A binder at this site on [ribosomal protein bS18]-alanine N-acetyltransferase faces a mixed chemical problem: strand backbone offers hydrogen bonds, while hydrophobic side chains lie among both acidic and basic ones.

Target sequence: MADSIGRARPMTYEDLPTVLAIEQRSVAYPWSGHIFRDCMSAGYGCFVQQQGREILGYLVVSCAAGEGTILNICVDPDWRRHGIASHLIAVAVERAEVMQAENLFLEVRPSNTAAIALYERHGFHEVGRRPDYYPAASGREDALIMARVILPGWNTP

Starting binder: RRRDQSARAERVGDTFEIELRVGDRVRRYRLDANDGEEFRRALREARHPILRASLLWLAMTYGIR

Backbone model:
């Protein structure tokens, strides 16, 4: 695949069947279509990465009360290792900047070392932990909270 | 370097516990989860961006004004 990836665009309701198919192939506890629709109607940043007629990945990011949160970010398993996740993270950062968020937060399983490494390359740092947050095959797994500083709220030059 | 920075913040009973790591240095903070004024003071005085992010995350998660 060439290095040029098209720009992400706003998600539409017509995208949802494809988005849901990717979601169900990609995660153990997929969002429902109702959750995606609620995010869109709430005015969250909902984006798809498209090439031709194919949706390669998607992002849902909220920005409220001066903080941003990546609520969902996913790349079709068939298109991994093509820089799509990095592009979607950049879209989330840009959204947080436009919305003047101080920080952009996310939650990730500590066992997802590939995702953590990717987030670290994008300037995210561990900032918190929720014990036993996620379901797991043999018990529960913590949530690792990571954040990227976008605009320091108290420190103006 | 920013990659050498992290914090681990969590609620342990009635206490917020935060461990800030910067390089080889570790600083620990304990705040009474029921003392909003102590929390707001800690937030105003936090100079490290990662510590500030941890405090803001706690505030959002546990409803601190």
């Amino acid at each position: 695949m060439a290095d040029s990836i098209g720009r992400a665009r706003p998600m539409t309701y017509e995208d949802l069947p494809t988005v849901l198919a990717i979601e169900q192939r990609s995660v153990a506890y997929p969002w429902s279509g109702h959750i995606f629709r609620d995010c869109m109607s709430a005015g969250y940043g909902c984006f798809v990465q498209q090439q031709g007629r194919e949706i390669l990945g998607y992002l849902v990011v909220s920005c409220a009360a001066g903080e941003g949160t990546i609520l969902n970010i996913c790349v079709d398993p068939d298109w991994r290792r093509h820089g799509i996740a990095s592009h979607l993270i950049a879209v989330a950062v840009e959204r947080a900047e436009v919305m003047q968020a101080e920080n952009l937060f996310l939650e990730v399983r500590p066992s997802n070392t590939a995702a953590i490494a990717l987030y670290e390359r994008h300037g995210f740092h561990e900032v918190g932990r929720r014990p036993d947050y996620y379901p797991a095959a043999s018990g529960r797994e913590d949530a690792l909270i990571m954040a990227r500083v976008i605009l320091p709220g108290w420190n103006t030059p | 370097r920013r990659r050498d920075q992290s914090a681990r913040a969590e609620r342990v009973g009635d206490t917020f516990e935060i461990e800030l790591r910067v390089g080889d240095r570790v600083r620990r903070y304990r705040l009474d989860a029921n003392d909003g004024e102590e929390f707001r003071r800690a937030l105003r005085e936090a100079r490290h961006p990662i510590l500030r992010a941890s405090l803001l995350w706690l505030a959002m998660t546990y409803g601190i004004r």

All structures and outcomes here, whether gains, losses or ties, are computed rather than measured.

The binder's first strand pairs with target residues 126–129, and its second helix lies against neighboring side chains. Residues numbered up to 65 are the binder's; higher numbers are the target's. Each design edits the reference, the best design so far, initially the starting binder.

## Design 1

Is it true that Q5→R + A9→I + E10→M would leave binding unaffected?

Prediction: No, binding would drop sharply. In the reference's first strand, Q5 hydrogen-bonds to target H125, A9 pairs backbones with R129, and E10 grazes R129 and P131. The variant has no reliable placement, and no single edit can be blamed.

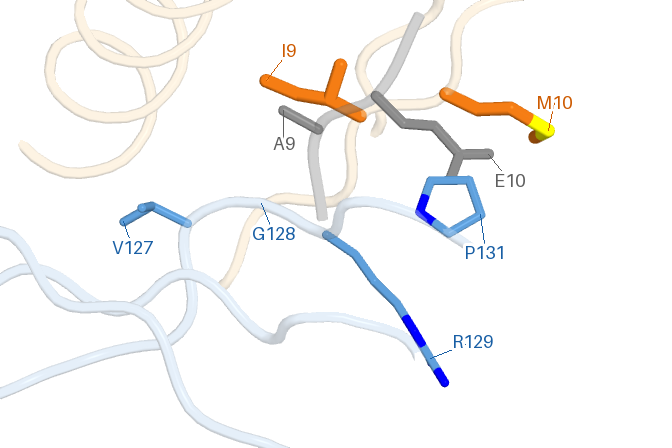
A9→I and E10→M beside target V127, G128, R129 and P131, with old side chains gray, new ones orange and target residues blue. Each close-up shows one of several predicted models, with close polar atoms joined by dashes; the description keeps to bonds found in a majority of the models.

## Design 2

What's the likely effect of A9→S + R52→K + A53→V?

Prediction: Likely a large loss in binding. The edits alter strand-pairing A9, helix residue R52, which salt-bridges target E102, and A53, which sits loosely near F105 and V127. No dependable complex emerges to separate their effects.

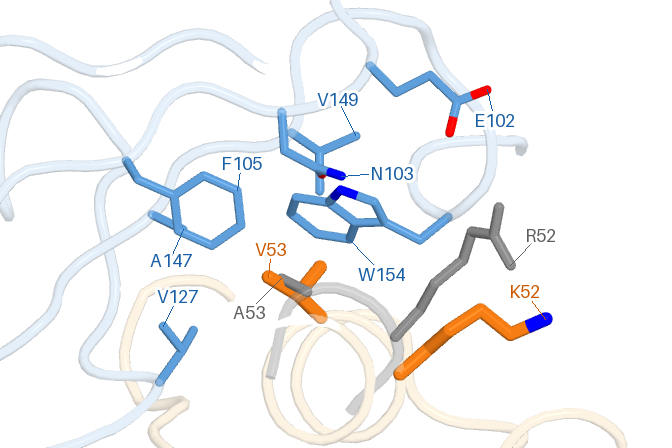
A53→V and R52→K with target E102, F105, V127 and W154.

## Design 3

Is the A9→L variant predicted to strengthen or weaken binding?

Prediction: It weakens binding greatly, and the model cannot place the binder with confidence. A9 pairs with target R129 through its backbone, so leucine's bulk may keep the strands apart.

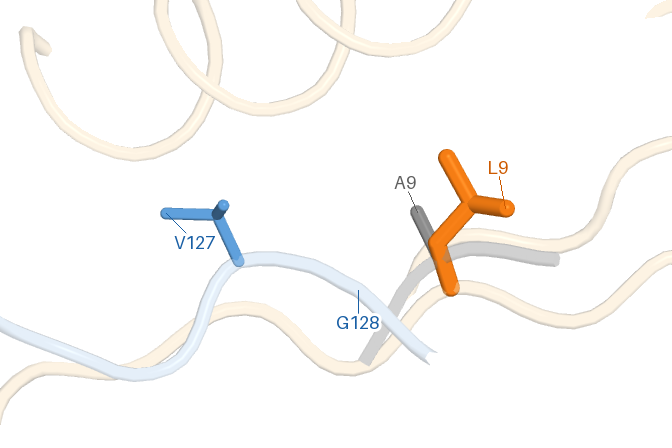
A9→L beside target V127 and G128.

## Design 4

Is Q5→A + A53→V + M60→R something I'd regret ordering, binding-wise?

Prediction: Probably; binding gets worse. Position 5 loses its hydrogen bond to target H125, while V53 now rests against F105 and V127. R60 forms a salt bridge with E67 but gives up methionine's contact with F105. The new contacts apparently fail to cover the costs.

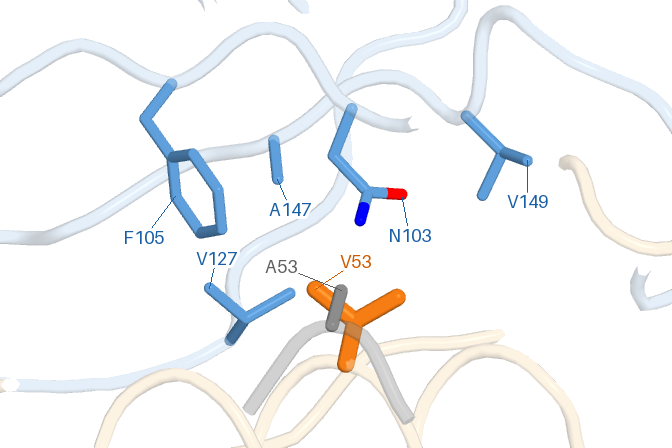
A53→V among target N103, F105, V127 and A147.

## Design 5

Would R52→F make the binder bind any differently from the reference?

Prediction: Yes, far more weakly, with no credible docked structure. R52 lies against target W154 and E102, balancing the latter's charge. Phenylalanine cannot form that salt bridge, a plausible reason for the loss.

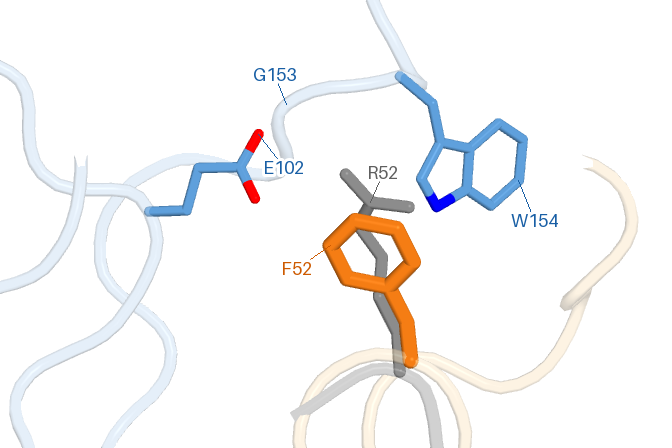
R52→F, overlaid on the reference pose, with target E102 and W154.

## Design 6

Is it true that A7→Q + P49→M + T61→Q would leave binding unaffected?

Prediction: No, binding would fall steeply. A7 pairs with the backbone of target E126 and V127, while helix residues P49 and T61 only brush V149 and R130. All three side chains grow, so crowding is possible, but the variant's position is too uncertain to tell.

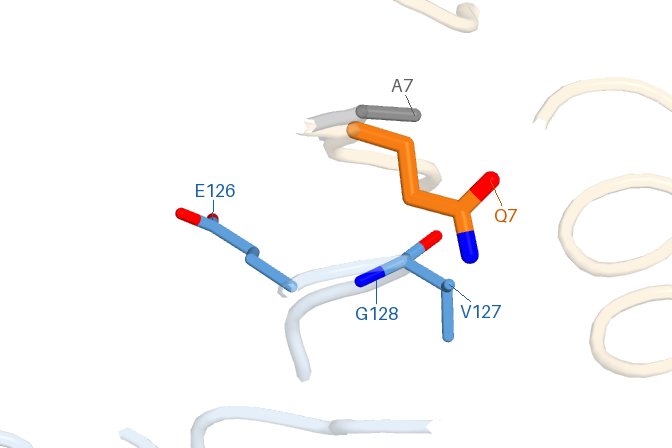
A7→Q, overlaid on the reference pose, with target E126, V127 and G128.

## Design 7

What's the likely effect of A7→S + E10→L + A53→S?

Prediction: Likely no real change, so the reference stays. S7 keeps the backbone bond to target E126, while V127 now pairs with A9 instead. L10 remains peripheral. S53 hydrogen-bonds to N103 and touches V127, and R3 gains contact with E120. Small serines seem tolerated at 7 and 53.

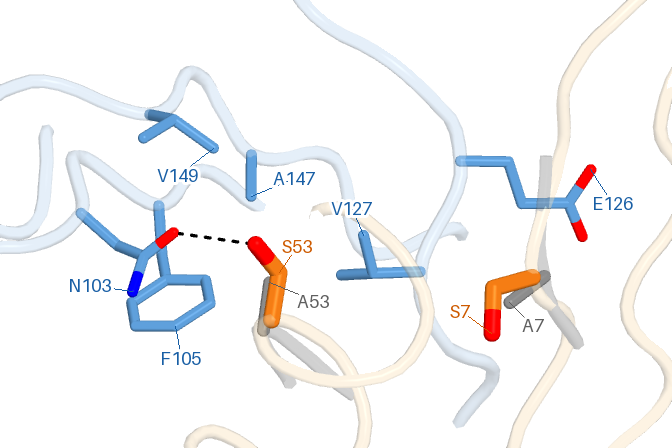
A53→S and A7→S with target N103, E126 and V127.

## Design 8

Is the A7→K + R8→L + A53→V variant predicted to strengthen or weaken binding?

Prediction: It weakens binding severely. Replacing R8 removes a positive charge beside target R129, but also the side chain that rested against it. Meanwhile, positions 7 and 53 grow. With no trustworthy pose, the cause remains open.

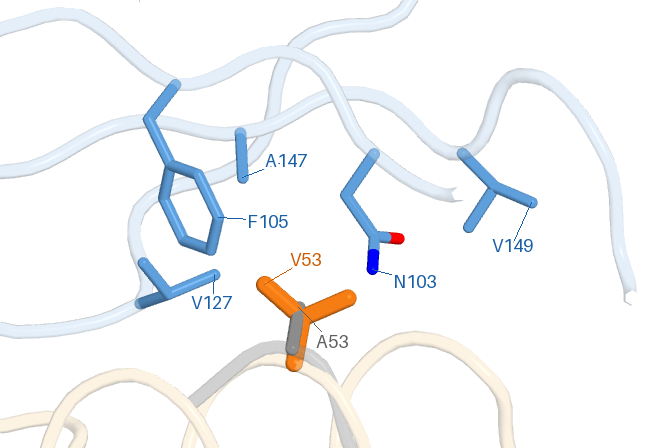
A53→V near target F105, V127, A147 and V149.

## Design 9

Would I regret ordering S54→D, binding-wise?

Prediction: Probably; binding gets much worse, and no convincing complex forms. From the helix, S54 touches target V127 and hydrogen-bonds to its backbone. Aspartate lacks serine's hydroxyl donor and would probably bury a charge there.

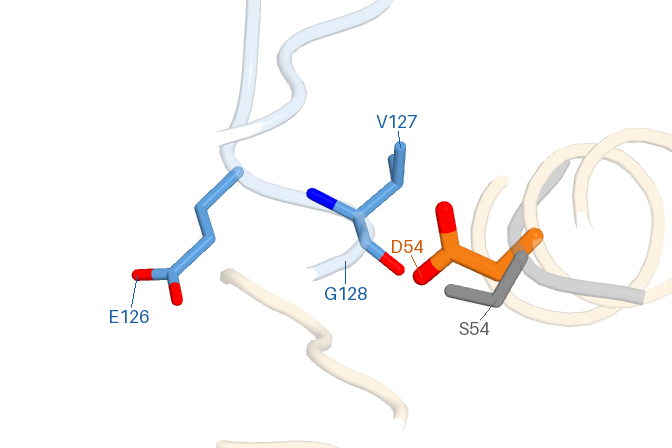
S54→D, overlaid on the reference pose, with target E126, V127 and G128.

## Design 10

Would A9→G make the binder bind any differently from the reference?

Prediction: Yes, more strongly, and this becomes the reference. G9 keeps alanine's backbone bond to target R129 and adds one to V127, which A7 relinquishes. Having no side chain probably lets the strand settle closer, consistent with the losses whenever this position grew.

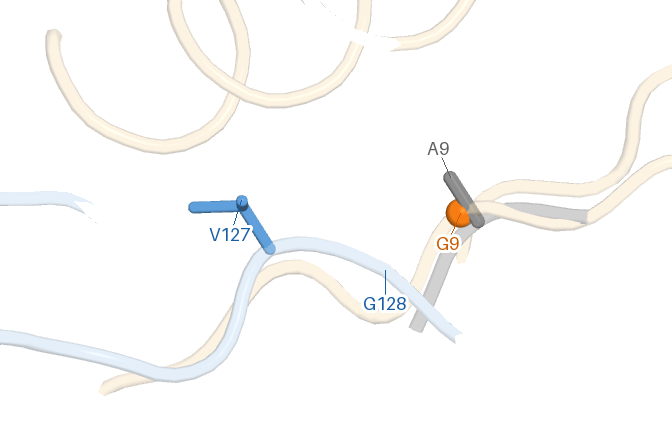
A9→G beside target V127 and G128.

## Design 11

Is it true that Q5→A + A42→L + L56→V would leave binding unaffected?

Prediction: Yes, essentially unaffected; the reference stays. A5 retains a backbone bond to target H125, and position 42, in the first helix, stays off the interface. V56 meets E67 and F105, where leucine made little contact, and A7 gains backbone bonds. These gains may be offset as P49 leaves W154 and R52 loses its packing against E102.

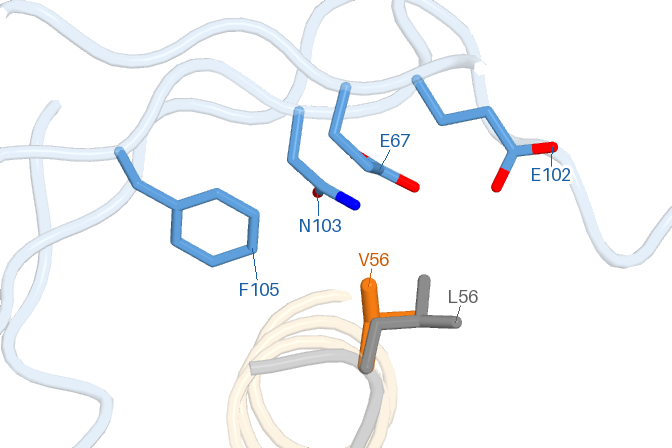
L56→V with target E67, E102, N103 and F105.

## Design 12

What's the likely effect of A53→M?

Prediction: Likely a loss in binding. Methionine reaches target N103, V127, A147, R148 and V149, where alanine made only glancing contact, and A7 gains backbone bonds. However, R52 no longer nestles against E102. The larger side chain may wedge the helix out of its preferred position.

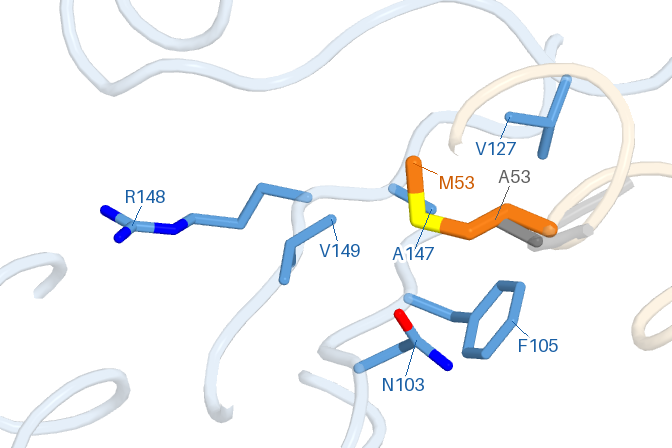
A53→M among target N103, V127, A147, R148 and V149.

## Design 13

Is the R30→V + L56→V + A59→R variant predicted to strengthen or weaken binding?

Prediction: It strengthens binding, and all three edits carry forward. V56 again settles against target E67 and F105. Positions 30, in the third strand, and 59, in the second helix, make no lasting target contact before or after. Since L56→V also appeared in a neutral design, the contacts do not fully explain the gain.

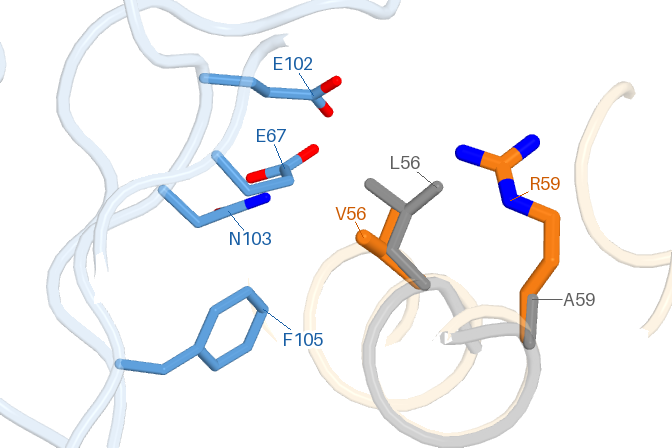
L56→V and A59→R with target E67 and F105.

## Design 14

Is R3→Y + Q5→A + E45→D an order I'd regret, binding-wise?

Prediction: No, it improves binding and becomes the reference. In the N-terminal loop, R3 touched target E120; Y3 instead lies against H125 and V149, surfaces that suit an aromatic ring. A5 largely gives up glutamine's contact with H125, and position 45 stays off the interface. A7 gains backbone bonds to V127 and G128, and R52 meets W154, while R8 leaves E126. This design alone cannot apportion credit.

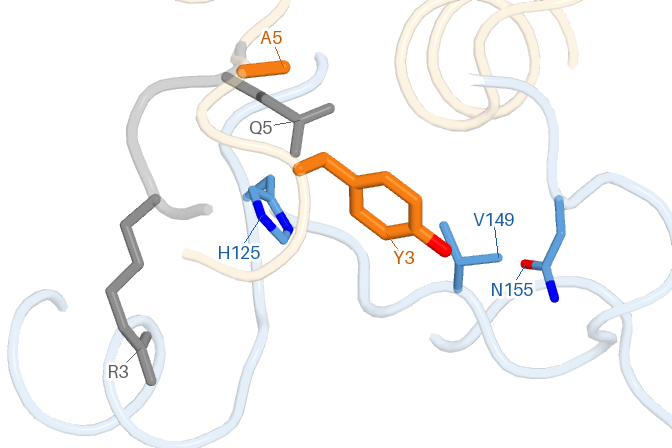
R3→Y and Q5→A with target H125 and V149, the earlier binder overlaid on the variant's pose.

## Design 15

Would Y3→R + A5→V + T61→R make the binder bind any differently from the reference?

Prediction: Yes, far more weakly. Position 3 loses its hold on target H125 and V149. R61 presses a positive charge against R130, which threonine only skimmed, and R8 slips off R129. V5 gains a backbone bond to H125, but lost packing and charge repulsion plausibly outweigh it.

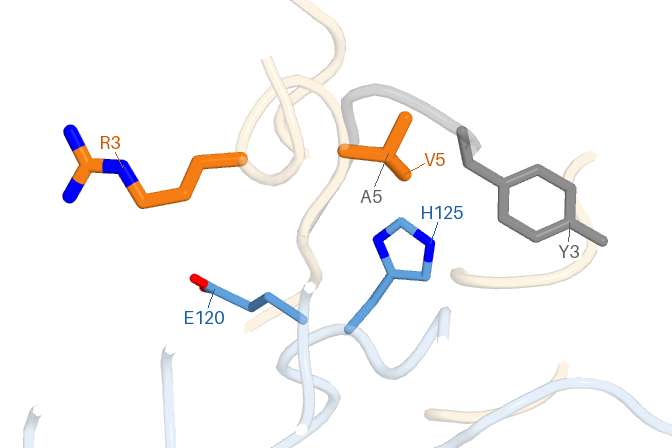
Y3→R and A5→V with target E120 and H125, the earlier binder overlaid on the variant's pose.

## Design 16

Is it true that G9→N would leave binding unaffected?

Prediction: No, binding would drop. Asparagine hydrogen-bonds to the backbone of target V127, but glycine's backbone pairing with V127 and R129 disappears. R8 also leaves R129, and W57 leaves G128. Again, a side chain here seems to push the partners apart.

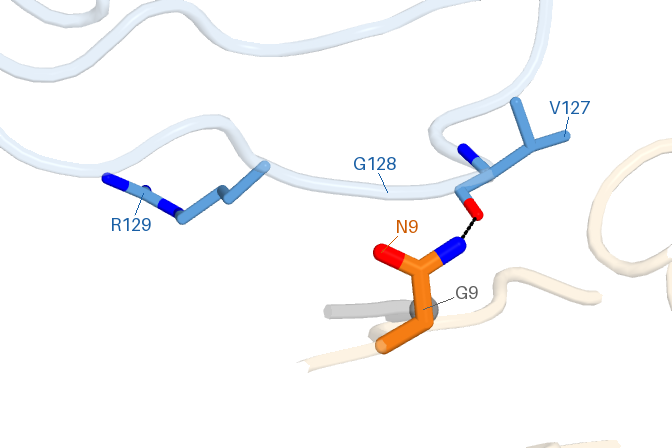
G9→N beside target V127, G128 and R129.

## Design 17

What's the likely effect of Y3→R?

Prediction: Likely a large loss in binding, with no well-defined pose. This lone reversal suggests that the reference depends on tyrosine lying against target H125 and V149, although earlier designs docked with arginine here.

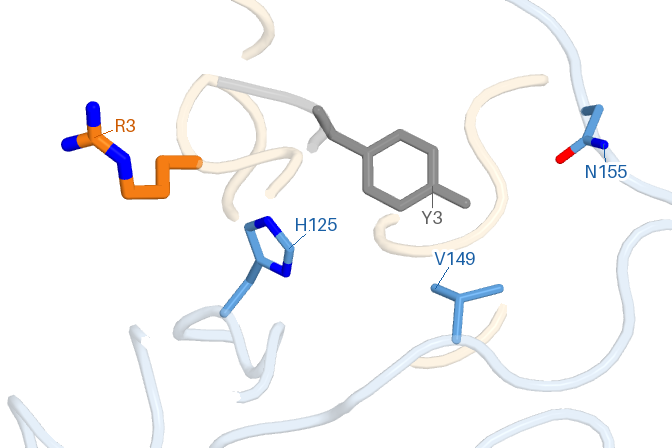
Y3→R, overlaid on the reference pose, with target H125 and V149.

## What the target wants

Design 14 is the best overall, with a confidently modelled interface and far better predicted binding than the start. It carries R3→Y + Q5→A + A9→G + R30→V + E45→D + L56→V + A59→R.

Final binder: RRYDASARGERVGDTFEIELRVGDRVRRYVLDANDGEEFRRALRDARHPILRASLVWLRMTYGIR

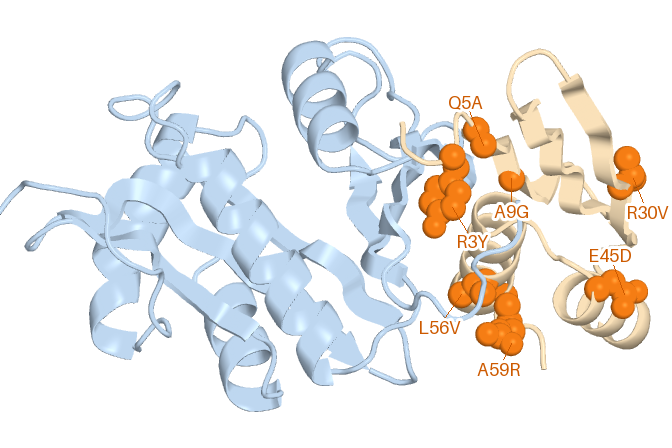
The final complex, with the target pale blue, the binder pale orange and side chains that differ from the start as orange spheres.

The predictions favor a binder strand that pairs closely with target E126–R129, with a small residue at 7 and glycine at 9, preceded by tyrosine at 3 against H125 and V149.

On the helix, they favor arginine at 52 for target E102 and W154, a small residue at 53, and serine at 54 for the V127 backbone. V56 and M60 cover E67 and F105, though neither is tested alone. I50 against H125 and W57 against F105, G128, R130 and I145 also carry the modelled interface but are never varied.

The predictions argue against bulk at binder positions 9 and 53, phenylalanine at 52, aspartate at 54 and a return to arginine at 3. More tentatively, they discourage long side chains at 7 and a positive charge at 61, beside target R130.